Student: The target is a GLOBIN domain-containing protein from Spirurina.

Target sequence: MASHAIITSCMDNARSDIAMRIITRTAHKRNDFATFCEALPHKEFLTFCNSVKQFLTDVVKHINSPSKISEISVQFGIDQAARRCCGFKADYFAAMADAIIIECVFLDGAVHPPTETIEAWATLVEPMFSNVRNGYYEQTRYTRKNNMFRQFSERSFDDSANNSPLHCSSPGTSSSKSHIPTPDVVISRF

Starting nanobody, numbered sequentially: QVQLVETGGGLVQPGGSLKLSCAASGSTSSIWIMGWYRQAPGKQRELVATMFTNGLTISEDSVKGRFTISRDNAKNTVYLQMNSLKPEDTAVYYCNARDDSDPLEEYWGQGTQVTVSS

Backbone model:
């Protein structure tokens, strides 16, 4: 479709900072998202940024396969549900979707009329984030069911303890304990 | 309309320091973020550090602990203090500002060269 060609052209011009631009715009629109980002250890924040970049890259790579886009989107939602312990909320998804549309329009470099570029990206992104929400809520539901089962099992078994780390970790990435200072806590007091 | 003027670039030896300055002029009341990008020869422009008007900062891992972004609100000026400079920091440094009154509008300075070599 013509809208797919616009999107593909935009991503051929992709900047290395596209995920950071999306995240900063999202944080501008939602102060609580800014707080979530600030609270992440620096390495975990960079992992989160990379997950956003990878999500967009994978979606555009499969632009002609709606079923693959749906799978990728559901998985992105599942991955963000794992960040609930660090303060991620489903409320952020709408602002993230809007930020993606706007920031990806910048990638076009005014080759197409802005209204056409916005429409192309919005047509892709809006149903994409419906699937993101589906993955997020299904994973949240699964986690609650598991917590209830684990709570029951812990009443029955003393030894199943503690191997769940309580710190946030990126889904799909190893639980490596990188030494990341908490640099923004002091300078982000405003 | 916003114009950005960078100053402070130059040649410095490894381990040295520079302080970049970016002064914004014009219709600056809707600027919500200002920051620094850099572009080395043959590479894409990359974010170095950026600061929201509320003071929140974000910086790339490779400069963390060495570079500090700050601002003077009265002068609409953002600074990048660069310490412990390495040859890998050699690039053209660009100031960037983004305006909330027109979400498709973005401003760039002309760039200032930073060269780190012995």
């Amino acid at each position: 479709m013509a809208s797919h060609a616009i999107i593909t052209s935009c991503m051929d011009n992709a900047r290395s900072d596209i995920a950071m631009r999306i995240i900063t715009r999202t944080a501008h629109k939602r102060n609580d998202f800014a707080t979530f980002c600030e609270a992440l250890p620096h390495k975990e924040f960079l992992t989160f940024c990379n997950s956003v970049k990878q999500f967009l890259t994978d979606v555009v790579k499969h632009i002609n396969s709606p079923s693959k886009i749906s799978e990728i989107s559901v998985q992105f939602g599942i991955d963000q549900a794992a960040r609930r312990c660090c303060g991620f909320k489903a409320d952020y998804f709408a602002a993230m979707a809007d930020a993606i549309i706007i920031e990806c329009v910048f990638l076009d470099g005014a080759v197409h009329p802005p209204t056409e570029t916005i429409e192309a990206w919005a047509t892709l992104v809006e149903p994409m984030f419906s699937n993101v929400r589906n993955g997020y809520y299904e994973q949240t539901r699964y986690t609650r069911k598991n917590n209830m089962f684990r709570q029951f099992s812990e009443r029955s078994f003393d030894d199943s303890a503690n191997n769940s780390p309580l710190h946030c970790s990126s889904p799909g990435t190893s639980s490596s304990k990188s030494h990341i200072p908490t640099p923004d806590v002091v300078i982000s007091r405003f | 309309q916003v114009q950005l003027v960078e100053t402070g670039g130059g040649l410095v030896q490894p381990g040295g320091s520079l302080k970049l300055s970016c002064a914004a002029s014009g219709s600056t009341s809707s600027i919500w973020i200002m920051g620094w990008y850099r572009q080395a020869p043959g590479k894409q422009r990359e974010l170095v550090a950026t600061m929201f008007t509320n003071g929140l900062t974000i910086s790339e891992d490779s400069v963390k602990g060495r570079f500090t972004i700050s601002r003077d609100n009265a002068k609409n000026t953002v600074y990048l203090q660069m310490n412990s400079l390495k040859p890998e920091d050699t690039a053209v440094y660009y100031c960037n500002a983004r305006d909330d009154s027109d979400p498709l509008e973005e401003y760039w300075g002309q760039g200032t060269q930073v060269t780190v070599s012995s």

Tutor: Every structure and effect here comes from a computed prediction of the interface, with nothing measured in a lab.

Student: What does T57S do in the binder's CDR2?

Tutor: The predicted effect is neutral. T57 only grazes target I187, and serine makes no lasting contact, so there seems little to lose. The starting design remains the parent.

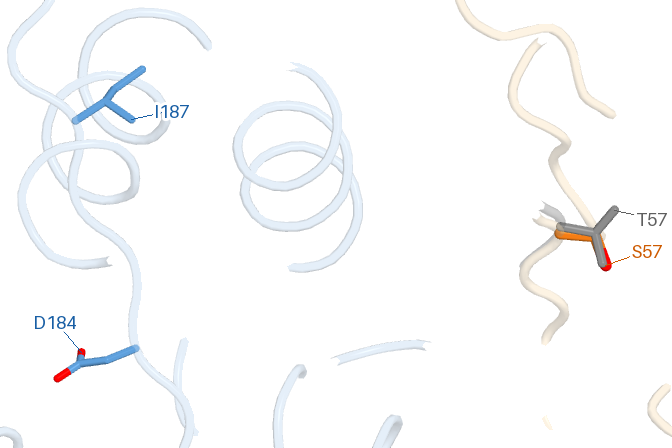
T57S near target D184 and I187, with the old side chain gray, the new one orange and target residues blue. Here and below, any dashes link polar atoms that lie close in one sampled model; the description keeps to bonds found in a majority of the models.

Student: And W32E, in CDR1?

Tutor: Strongly negative. W32 lies against T24, R25 and H28 on a target helix, and the mutant cannot be placed reliably. A small, charged side chain probably cannot replace that broad ring.

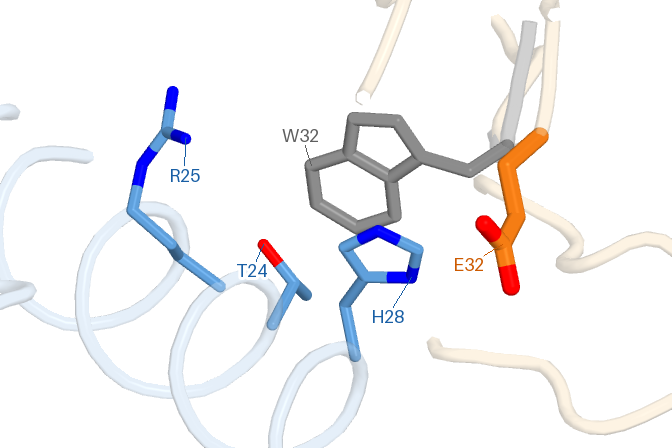
W32E laid onto the parent's pose, beside target T24, R25 and H28.

Student: What about S59H, in CDR2?

Tutor: It comes out neutral. S59 brushes target H42, whereas H59 forms a main-chain hydrogen bond with target V186. That new bond brings no evident advantage, and the parent stays.

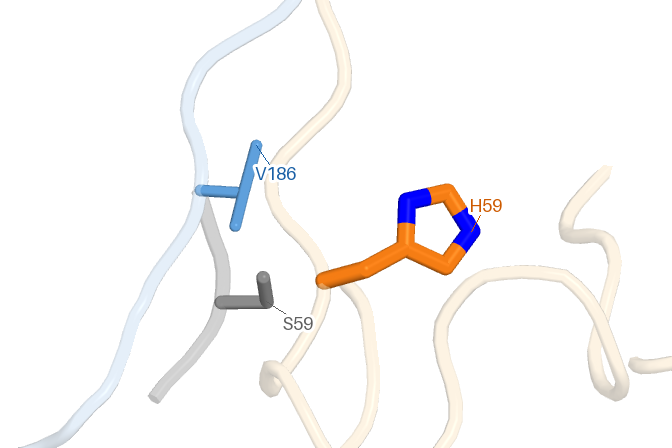
S59H with target V186.

Student: How does E106Q fare in CDR3?

Tutor: The predicted effect is strongly negative. Binder E106 forms a salt bridge with target R21 and touches target F106. Glutamine leaves the binding mode uncertain despite its similar shape, which suggests that the charge matters.

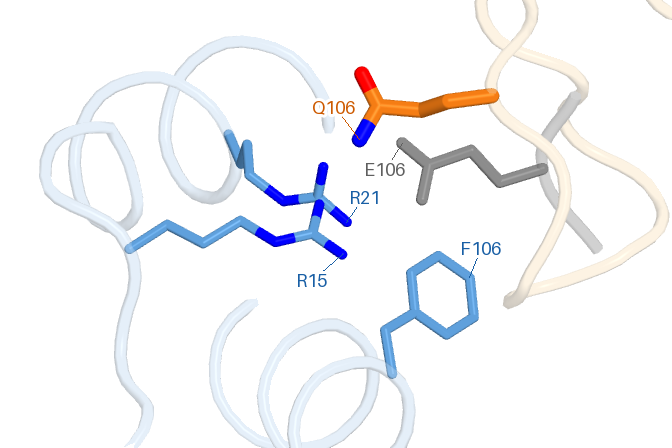
E106Q with target R15, R21 and F106.

Student: And W32L?

Tutor: Strongly negative, with no dependable placement. Leucine is hydrophobic, but presumably too small to cover target T24, R25 and H28 as tryptophan does.

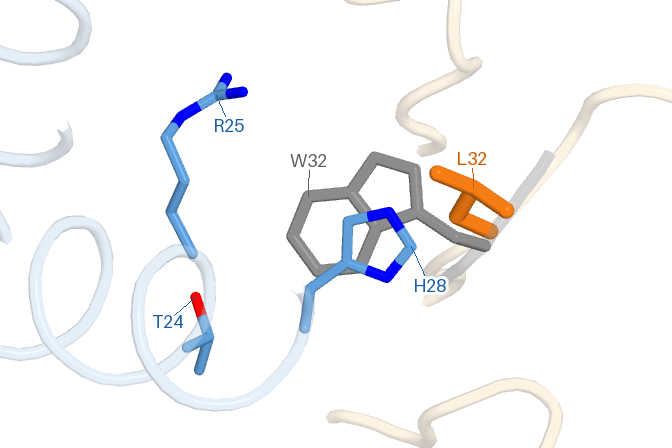
W32L overlaid on the parent's pose, with target T24, R25 and H28.

Student: What happens with T57I?

Tutor: The effect is positive, making this mutant the parent. Where threonine grazed target I187, isoleucine rests against F190 and forms a main-chain hydrogen bond with S188, both in the target's tail. Binder M51 and G55 also engage F190, and binder L56 meets I187. A more hydrophobic, strand-favoring residue may help the tail lie along CDR2.

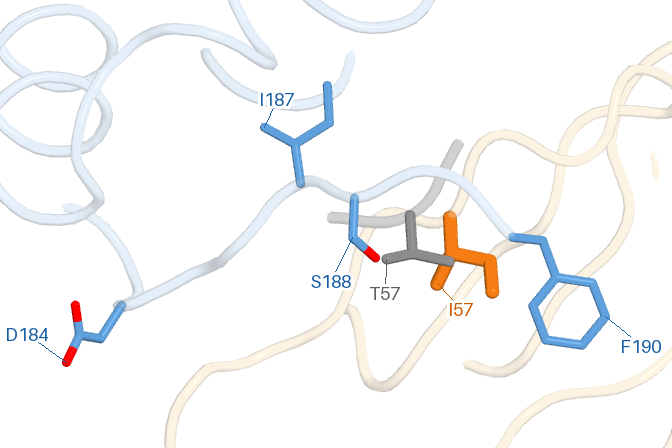
T57I with target D184, I187, S188 and F190.

Student: What does E106V do to that parent?

Tutor: It has a large negative effect. The complex becomes uncertain, plausibly because valine, though it might suit target F106, cannot pair with target R21.

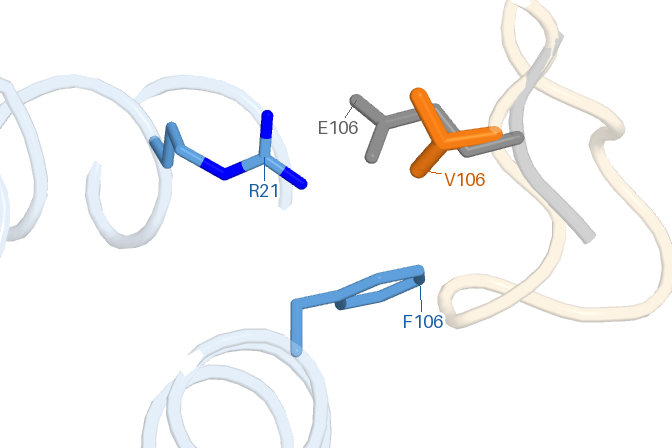
E106V laid onto the parent's pose, near target R21 and F106.

Student: How about F52H in CDR2 with D100W in CDR3?

Tutor: Together they are strongly negative. In the parent, F52 covers target T24, A27 and H28, while D100 hydrogen-bonds to H28 and pairs with target K29. The mutant has no reliable placement. A more polar ring at 52 or a bulky, uncharged one at 100 could be responsible.

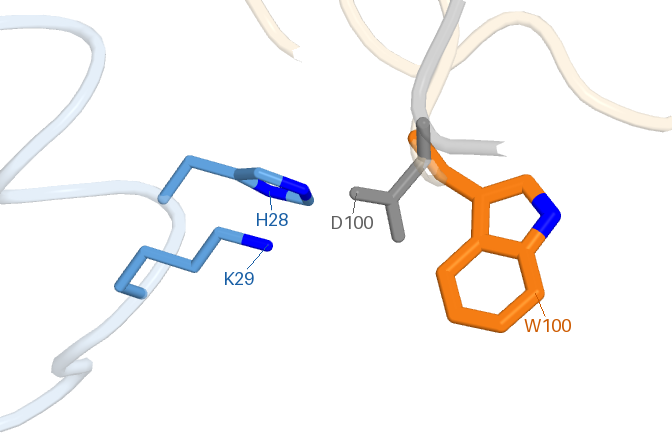
D100W overlaid on the parent's pose, with target H28 and K29.

Student: And E106G?

Tutor: The prediction is strongly negative, and the arrangement is unresolved. Glycine has no side chain to offer target R21 or F106. Like glutamine and valine, it lacks the charge, the likeliest common cause.

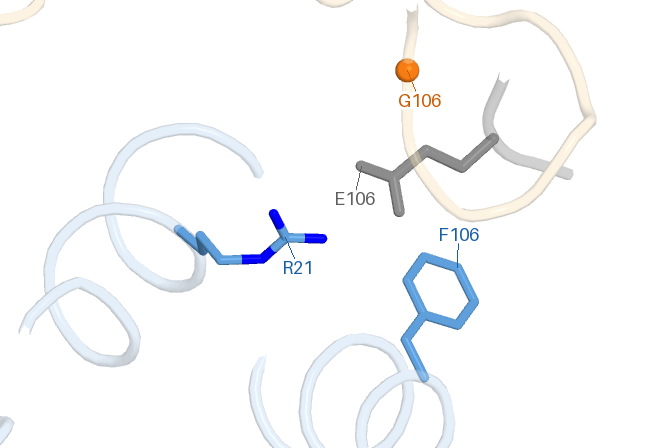
E106G with target R21 and F106.

Student: What comes of W32F with S59K?

Tutor: A large negative effect. The parent's W32 contacts target T24 and H28, and its S59 has a main-chain bond to target V186, but the mutant finds no convincing fit. A smaller ring may be inadequate at 32, though the lysine could also contribute.

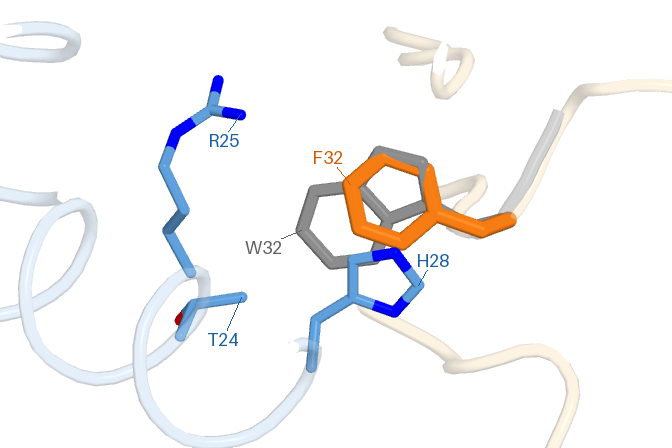
W32F laid onto the parent's pose, beside target T24, R25 and H28.

Student: And I57F with S59F?

Tutor: That pair is strongly negative. F57 lies along target S188, R189 and F190, while F59 just skims F190. The main-chain bonds from binder 57 to S188 and from 59 to V186 disappear, so the bulky rings may disturb the backbone pairing.

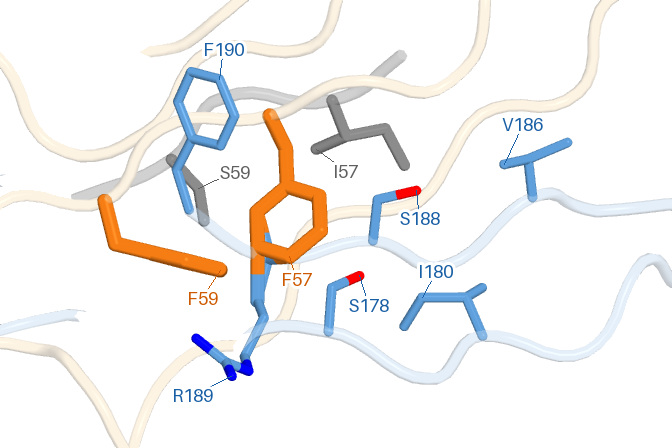
I57F and S59F with target residues including V186, S188, R189 and F190.

Student: What about F52Y with L56N, both in CDR2?

Tutor: The predicted effect is negative and large. F52 sat against target T24, A27 and H28, and L56 against target E38 and I187, but the mutant cannot be positioned with confidence. Both mutations add polarity at packing sites, and either might be the cause.

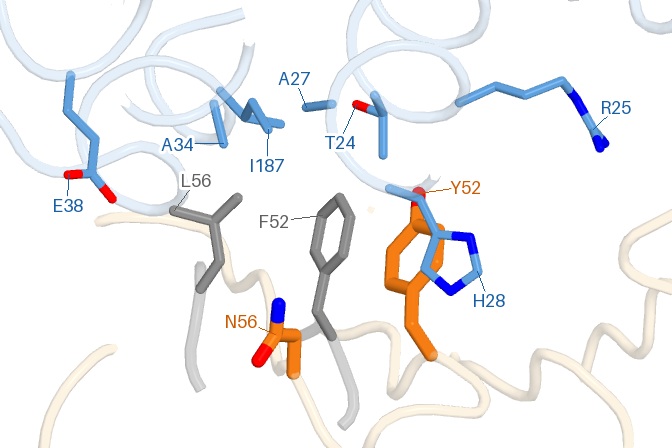
F52Y and L56N with target residues including T24, A27, H28, E38 and I187.

Student: How does E105V do in CDR3?

Tutor: It is positive and becomes the parent. Glutamate and valine alike only graze target F106. Elsewhere, binder L56 gains target R189 and binder I58 loses target I187. These contacts do not really explain the gain.

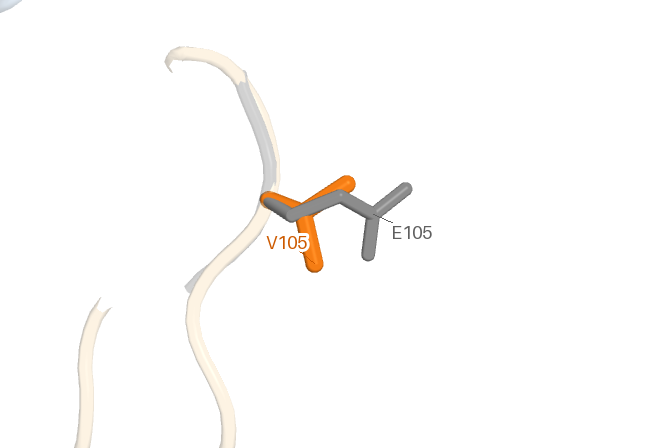
E105V, with no target residue close enough to be drawn.

Student: And F52L together with V105S?

Tutor: The predicted effect is positive, so both carry forward. L52 keeps phenylalanine's contacts with target T24, A27 and H28, and S105 still only brushes target F106. The binder shifts: its I33 meets T24, its Y37 hydrogen-bonds to target D17, and its N54 bonds to A27's backbone. Meanwhile, binder M51, N54 and G55 lose contacts with target R189 and F190. Leucine may seat better on the helix, but neither mutation can be credited alone.

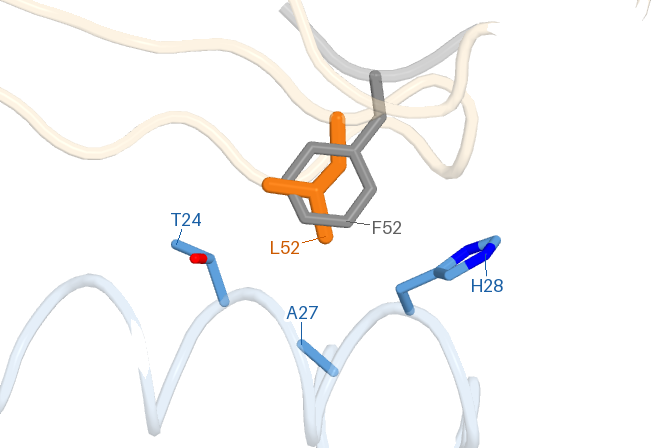
F52L with target T24, A27 and H28.

Student: What does L52A do with P103E, in CDR3?

Tutor: The combination is negative. A52 keeps only a glancing touch on target H28. Binder P103 had a backbone hydrogen bond to target R25 and rested against target I102, whereas glutamate holds neither. The binder moves, and although its G55 regains target F190, its N54 loses bonds to target A27 and N31. Reduced packing at either mutated site could explain the decline.

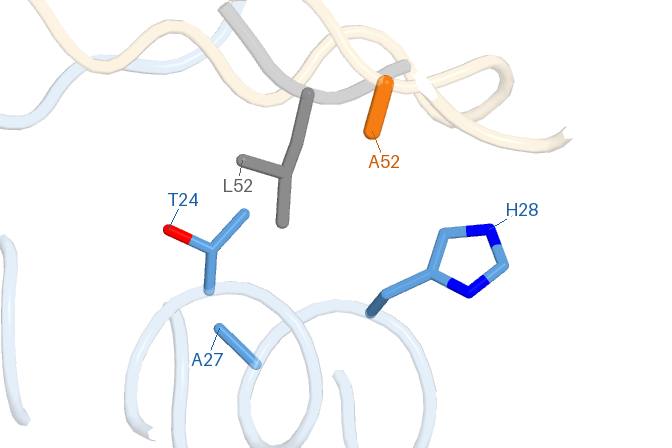
L52A with target T24, A27 and H28.

Student: And R98N with P103L, both in CDR3?

Tutor: Strongly negative. R98 forms a salt bridge with target E103, despite sitting near the target's positive R21 and R25. N98 hydrogen-bonds to R21 instead, and L103 loses proline's contacts with target R25 and I102. As the binder shifts, its Y37 and N96 also bond to R21, apparently without making up for the losses.

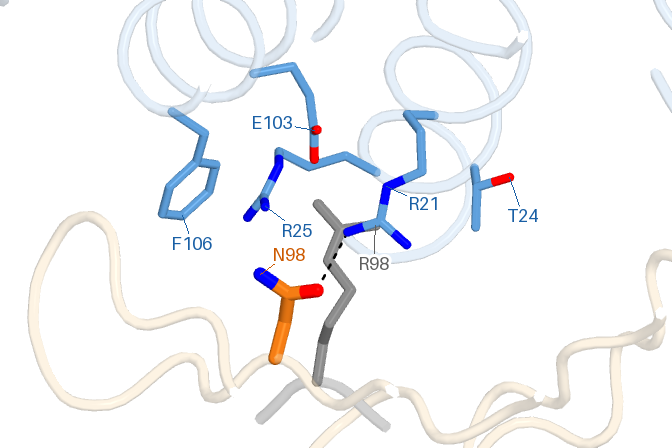
R98N with target R21, T24, R25, E103 and F106.

Student: What about S59D with L104F, in CDR3?

Tutor: The effect is neutral, so the parent stands. D59 lightly touches target V186 as well as H42, which serine already brushed. F104 adds target I102 to leucine's contacts with target V105 and F106. That hydrophobic patch seems to accept a ring, with no net gain for this pair.

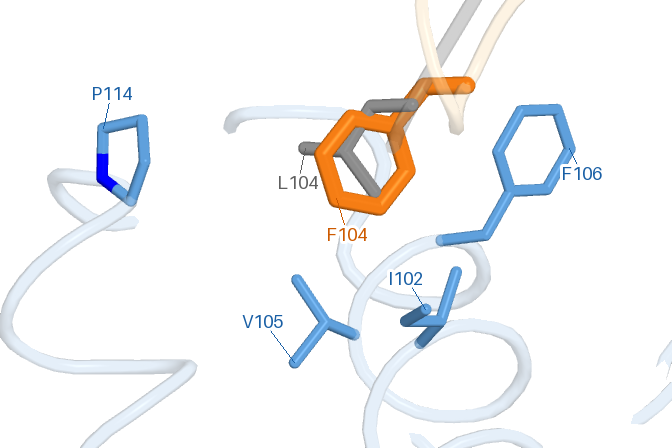
L104F with target I102, V105, F106 and P114.

Student: And R98Y?

Tutor: The predicted effect is strongly negative, leaving no trustworthy placement. Tyrosine removes a positive charge near target R21 and R25, but also the salt bridge to target E103. As asparagine hinted, that bridge seems to outweigh the repulsion.

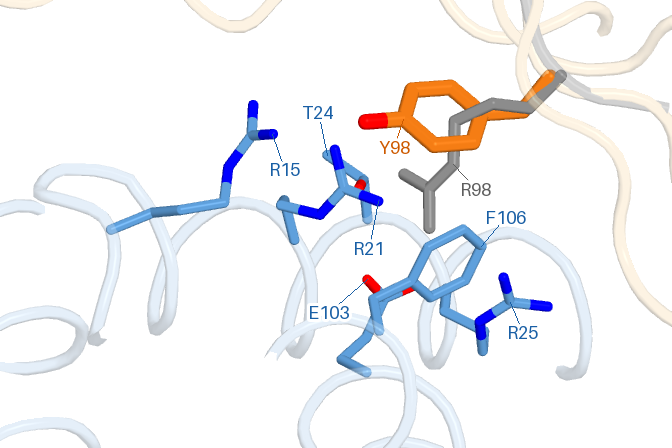
R98Y overlaid on the parent's pose, with target residues including R21, R25 and E103.

Student: Which design is best overall?

Tutor: The one carrying F52L, T57I and E105S relative to the start. Its predicted interface is confident, and the overall effect is strongly positive.

Final sequence: QVQLVETGGGLVQPGGSLKLSCAASGSTSSIWIMGWYRQAPGKQRELVATMLTNGLIISEDSVKGRFTISRDNAKNTVYLQMNSLKPEDTAVYYCNARDDSDPLSEYWGQGTQVTVSS

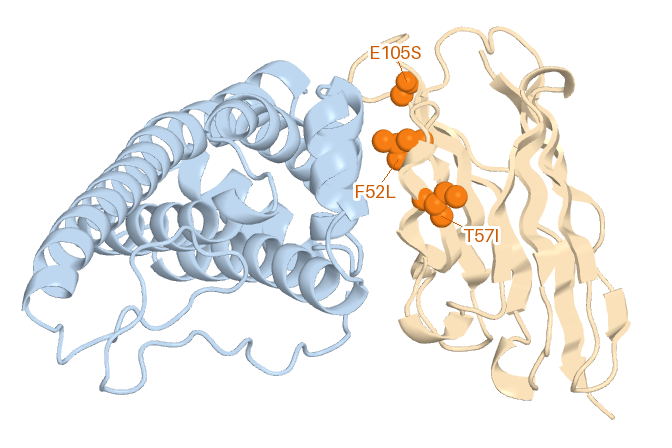
The whole final complex, with the target pale blue, the binder pale orange and side chains that differ from the start as orange spheres.

Student: So what does this target want from a binder?

Tutor: The predictions favor tryptophan at binder 32 against target T24, R25 and H28, glutamate at 106 for target R21, and arginine at 98 for target E103. In CDR2 they favor isoleucine at 57, which engaged the target's tail when introduced, and a hydrophobic residue at 52, with leucine best in combination with S105. An uncharged residue is preferred at 105, for unclear reasons.

Binder D100 by target H28, P103 by target I102, L56 by target E38 and a hydrophobic 104 by target V105 and F106 look worth keeping, though they changed only in pairs. Binder Y37, L47, I58 and D61 also contact the target but were never varied.

The predictions argue against shrinking W32 or removing the charge at 98 or 106. Less certainly, they disfavor polar residues or alanine at 52, and bulky rings at 57 and 59 together.